# Side-chain swaps in a minibinder for a bacterial lipoyl-binding domain-containing protein

The target is a lipoyl-binding domain-containing protein from bacteria.

Target sequence: MAAPSDRRYTRTHVWARRGDNGDVQVGLTHVPGTYLGEAVYVELPPLDAEVAIGEPVGLIESSSAVCEVVAPVSGIIVEINPAAEHSPETITADPYGEGWLLMVRPAAPAELDSLLTCEEYERLAG

Starting binder: QEEESKARKILRFLRENLREKMPSFRSREEAEAFLKRAKREILEVIENREEFELFREIEREFREAMREKFGSPKRFRLQR

Every structure and binding outcome described here is computed rather than measured.

## Helix 3 and the tail loop

The binder's R60, on helix 3, forms a salt bridge with target E43. In which direction does R60F push binding?

Prediction: Downward, and the variant cannot be placed reliably on the target. Phenylalanine has no charge to offer E43, which probably explains the loss. The starting binder remains the working design, against which each variant is compared.

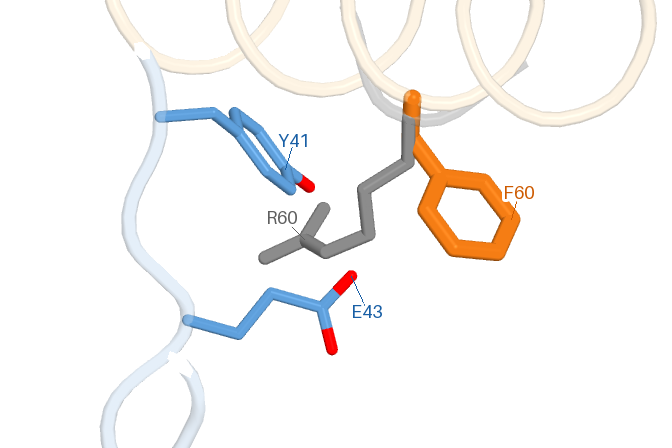
R60F beside target Y41 and E43, with the old side chain gray, the new one orange and target residues blue. Only one of the repeated predictions is pictured each time, with dashes for its possible hydrogen bonds; the text counts only contacts that most of the models share.

L78, in the binder's tail loop, rests against target H13, Y35 and C67. Could L78F cost the binder some of its grip?

Prediction: No, the grip tightens. F78 keeps those neighbors and also reaches target T12 and P32, suggesting that the larger ring fills this patch better. Elsewhere, binder P73 meets target S64, and binder R77 pairs with target E68. L78F enters the working design.

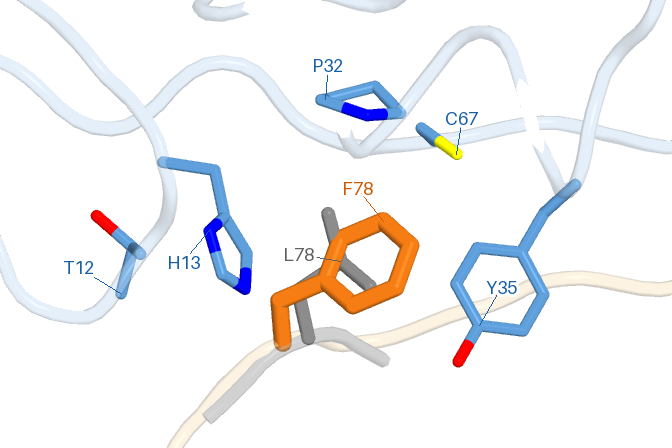
L78F among target T12, H13, P32, Y35 and C67.

On helix 3, binder R63 hydrogen-bonds to the backbone of target V40 and lies against Y41. How does R63K look for binding?

Prediction: Very poor; binding deteriorates sharply, and no dependable complex emerges. Lysine keeps the charge, so the site seems to need arginine's reach and its flat, hydrogen-bonding guanidinium group. R63 stays.

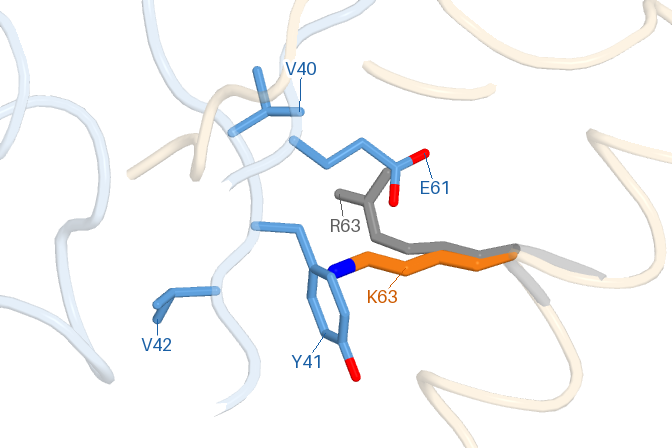
R63K, overlaid on the earlier design's pose, with target V40, Y41, V42 and E61.

## Helices 2 and 3, and the loop near target E68

On helix 2, binder R28 touches target S63 and hydrogen-bonds to its backbone, while binder L43 leans on target H86. Judge the R28Y/L43N variant: does binding drop?

Prediction: Yes, it drops. Y28 still touches S63 and hydrogen-bonds to target E61, but N43 only grazes H86. Lost hydrophobic packing may be responsible, though the effects of the two swaps cannot be separated. Neither is kept.

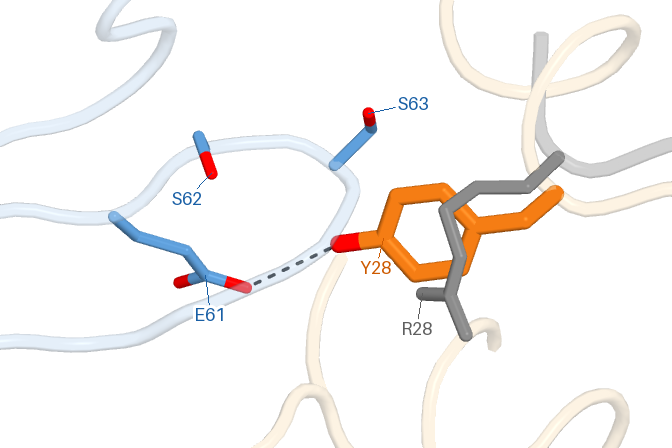
R28Y beside target E61, S62 and S63.

Binder R56, on helix 3, lies against target Y41, hydrogen-bonds to the V42 backbone and forms a salt bridge with E43. Which way does R56I push binding?

Prediction: Steeply downward, leaving the binder's placement uncertain. A short, branched hydrocarbon can supply neither polar interaction, which is the likely cause. R56 stays.

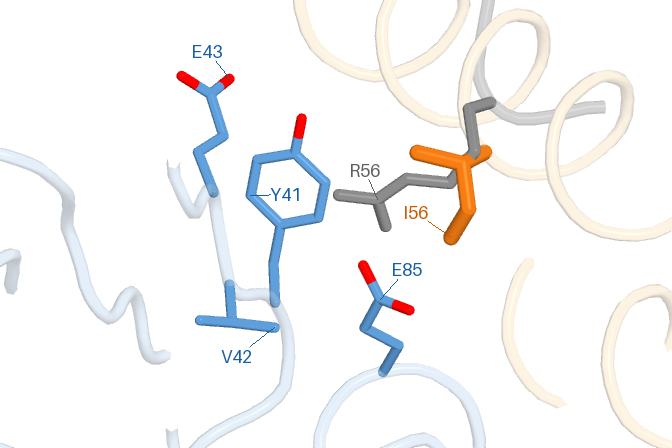
R56I with target Y41, V42, E43 and E85.

In the loop, binder R75 forms a salt bridge with target E68. Could R75N weaken the binder's hold?

Prediction: Yes, the hold loosens. N75 loses the bridge and merely brushes target V66. Asparagine may be too short to make useful contact here, and the swap is set aside.

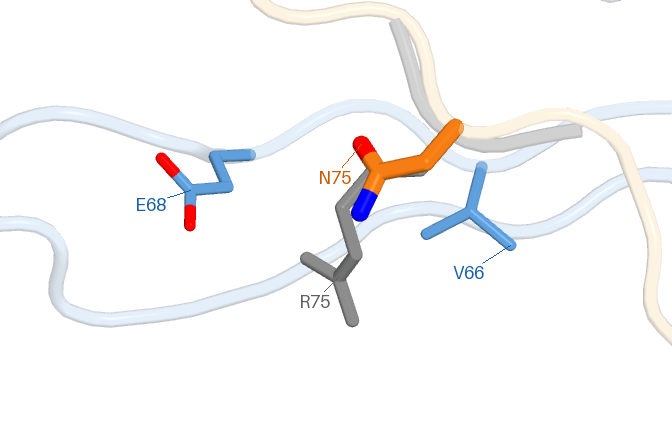
R75N near target V66 and E68.

Binder K39, on helix 2, hydrogen-bonds to the backbone of target E85 and touches H86; binder E59, on helix 3, rests on target Y41. How does K39Q/E59Y look for binding?

Prediction: Very poor; binding deteriorates greatly, with no trustworthy arrangement of the two chains. Glutamine might be a poor substitute for the charged lysine, or tyrosine might crowd Y41, but neither swap is tested alone. Both are discarded.

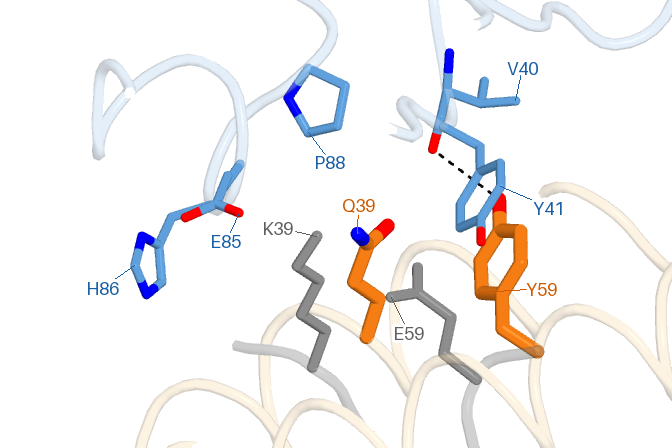
K39Q/E59Y with target V40, Y41, E85, H86 and P88.

## The patches around target E85, E43 and Y35

The ring of binder F52, on helix 3, sits against target E85 and H86. Judge the F52S variant: does binding drop?

Prediction: Yes, it drops. S52 makes no lasting contact, and binder R56 abandons target V42 and E43 to pair with E85. The ring may both cover this surface and help keep R56 in position. F52 stays.

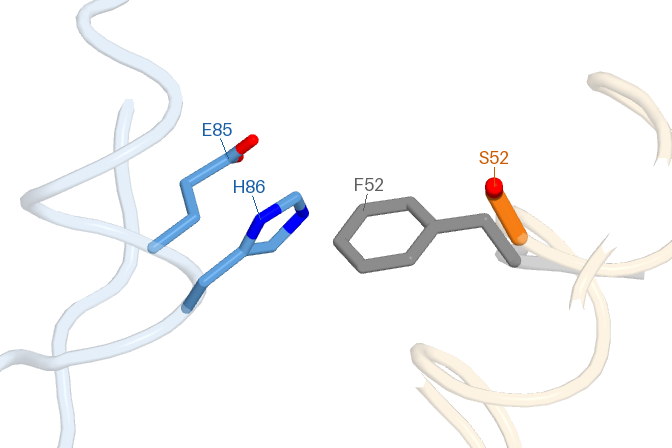
F52S beside target E85 and H86.

Binder R60 pairs with target E43, and binder F78 nestles among target T12, H13, P32, Y35 and C67. In which direction does R60M/F78D push binding?

Prediction: Far downward, with no convincing fit to the target. Removing a salt bridge and putting a charge into a largely nonpolar patch could each contribute. The working design takes neither swap.

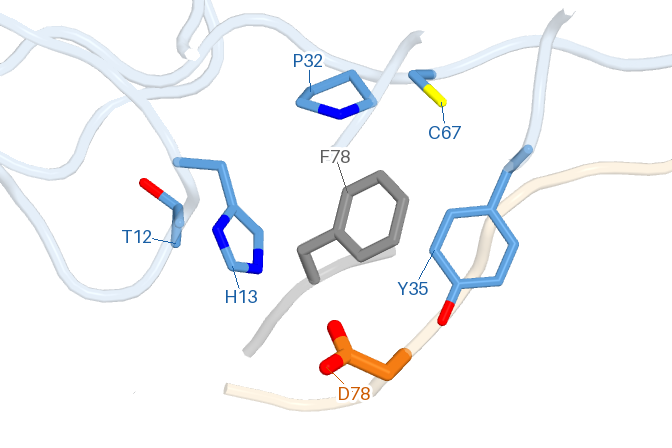
F78D, overlaid on the earlier design's pose, with target T12, H13, P32, Y35 and C67.

Binder F52 covers target E85 and H86, while binder R56 engages target Y41, V42 and E43. Could F52Y/R56L cost the binder some grip?

Prediction: Yes, the grip loosens. Y52 keeps the ring's contacts and adds a hydrogen bond to E85, but L56 scarcely reaches E85, and binder R60 loses its bridge to E43. Given the R56I result, the missing arginine is the likelier cause. Neither swap is carried forward.

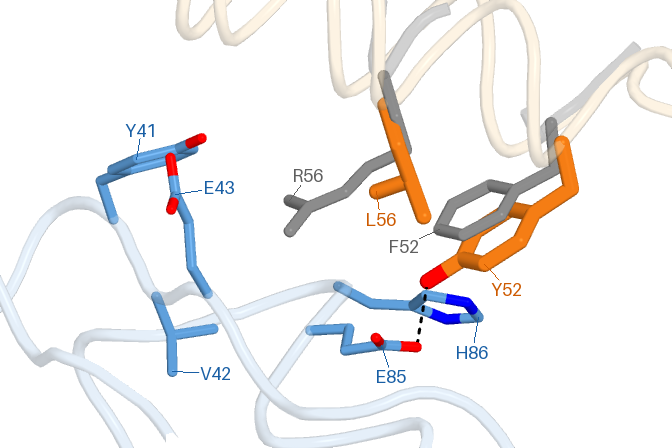
F52Y/R56L with target Y41, V42, E43, E85 and H86.

## The loop along target V66

Binder F76 lies against target Y35 and A65, and its backbone hydrogen-bonds to that of V66. How does F76M look for binding?

Prediction: Unremarkable, with binding about the same. M76 preserves these contacts, so an aromatic ring appears optional here. Binder R63 gains packing against target V40, while binder R77 loses its bridge to target E68. The working design is unchanged.

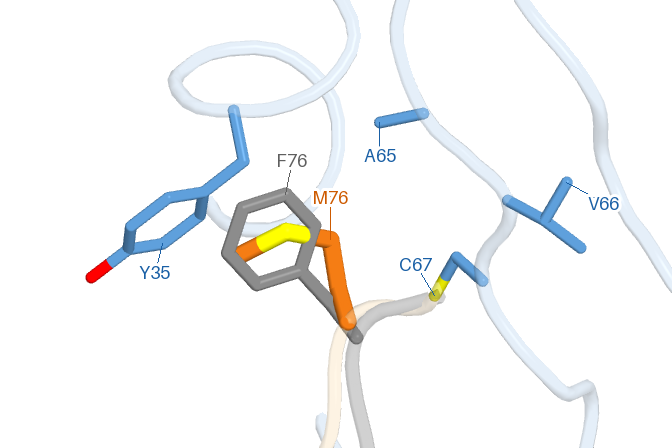
F76M beside target Y35, A65, V66 and C67.

Binder P73 touches target E61, S64, A65 and V66, just along the loop from where F76 meets Y35, A65 and V66. Judge the P73L/F76I variant: does binding drop?

Prediction: No, it climbs. L73 touches E61, S64 and A65, and I76 retains the old ring's contacts. Binder R75 now rests on V66, while binder K74 loses a backbone hydrogen bond to S64. The aliphatic pair may seat the loop better, though neither swap can be credited alone. Both join the working design.

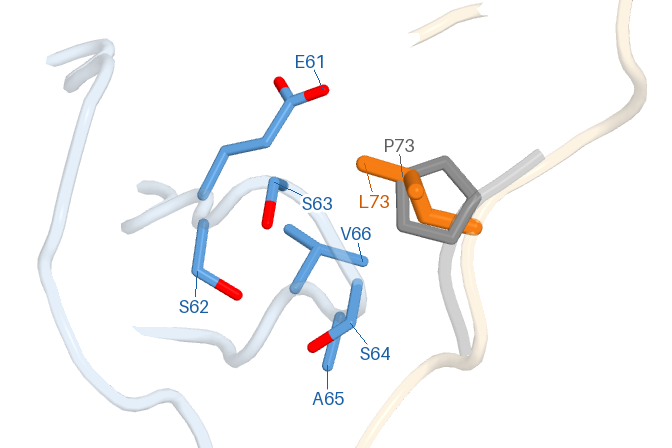
P73L with target E61, S62, S63, S64, A65 and V66.

## Loop side chains and helix positions off the interface

Binder R40, on helix 2, has no persistent contact with the target. In which direction does R40K push binding?

Prediction: Nowhere; it roughly stays put. K40 does not engage the target either, so this charge-preserving swap probably has little to disturb. It is not adopted.

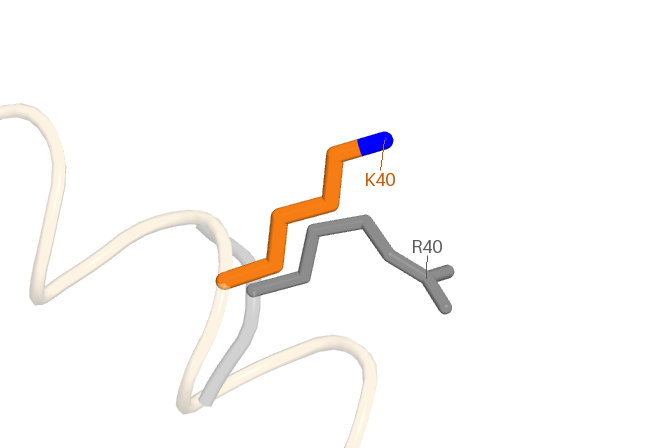
R40K, with no target residue near enough to draw.

Binder R75 now both touches target V66 and pairs with E68. Could the charge reversal R75E loosen the grip?

Prediction: No, the grip stays much as before. E75 still touches V66, despite bringing a like charge near E68. New contacts may compensate: binder L73 meets V66, and binder K74 touches target A65 and regains its backbone bond to S64. The salt bridge thus seems dispensable in this loop, which has changed since R75N was tried. The working design keeps R75.

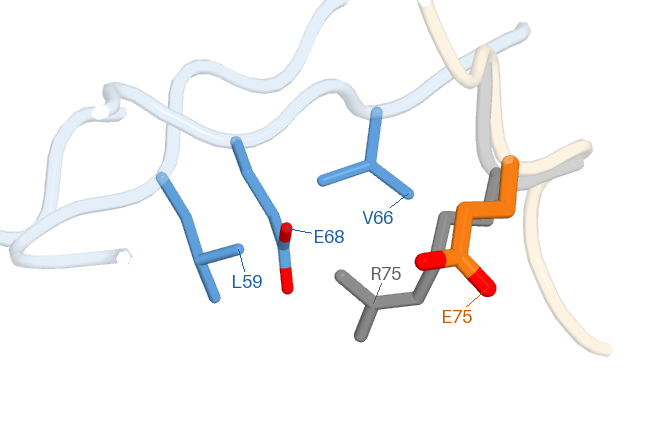
R75E near target L59, V66 and E68.

In the working design, F78 sits against target H13, P32, Y35 and C67. How does F78T look for binding?

Prediction: Very poor; binding falls steeply. T78 touches only target T12, apparently too small to span the patch that the ring covered. F78 stays.

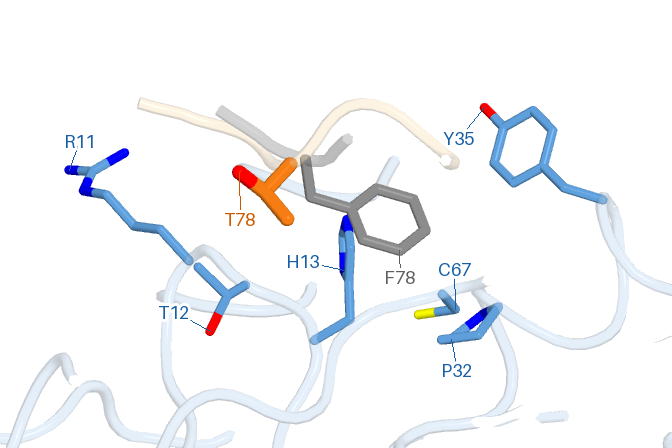
F78T among target R11, T12, H13, P32, Y35 and C67.

Binder F13, on helix 1, makes no consistent contact with the target. Judge the F13A variant: does binding drop?

Prediction: No, it climbs. A13 also stays off the interface, although binder K39 gains a hydrogen bond to the backbone of target H86. Contacts at the swapped position do not explain the gain, which may be indirect. F13A is kept.

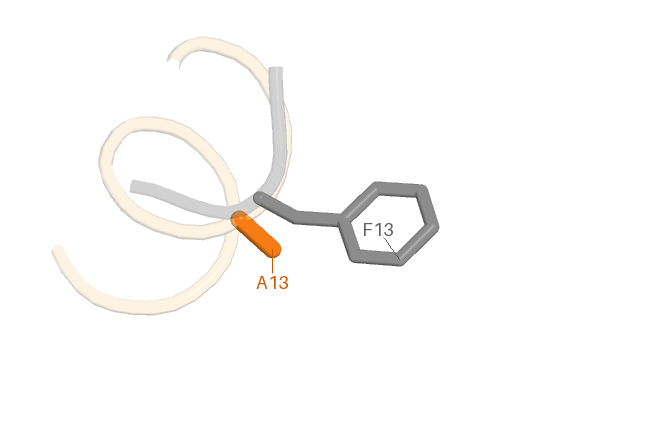
F13A, with no target residue near enough to draw.

## The whole interface

The best design carries F13A/P73L/F76I/L78F. It is predicted to bind far better than the starting binder, and its interface is modelled with confidence.

Final sequence: QEEESKARKILRALRENLREKMPSFRSREEAEAFLKRAKREILEVIENREEFELFREIEREFREAMREKFGSLKRIRFQR

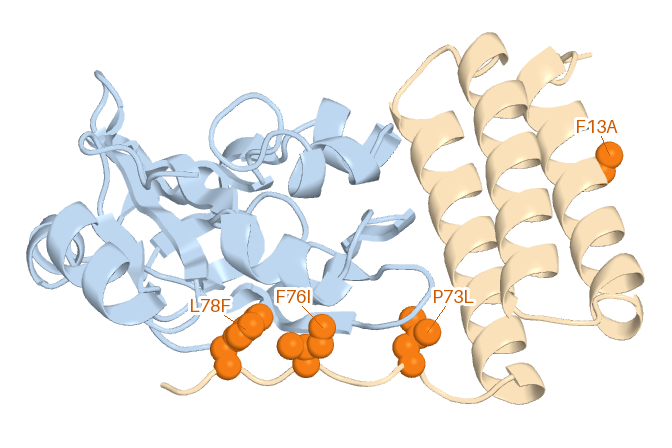
The final complex, with the target pale blue, the binder pale orange and side chains that differ from the start as orange spheres.

What does this target want from a binder? The predictions favor arginines at binder positions 56, 60 and 63, facing the target strand from V40 to E43, where they supply salt bridges and hydrogen bonds to the backbone. Beside them, an aromatic ring at 52 suits target E85 and H86. Keeping binder R28, K39, L43 and E59 looks prudent, though they were swapped only in pairs.

In the binder's loop, the predictions favor phenylalanine at 78 against target H13, P32, Y35 and C67, leucine at 73 together with isoleucine at 76, and backbone pairing with target V66. Position 75 accepts arginine or glutamate, whereas the shorter asparagine fares worse in an earlier version of the loop.

The swaps they disfavor are small polar residues at 52 or 78, hydrophobic replacements at 56 or 60, and even the seemingly conservative lysine at 63.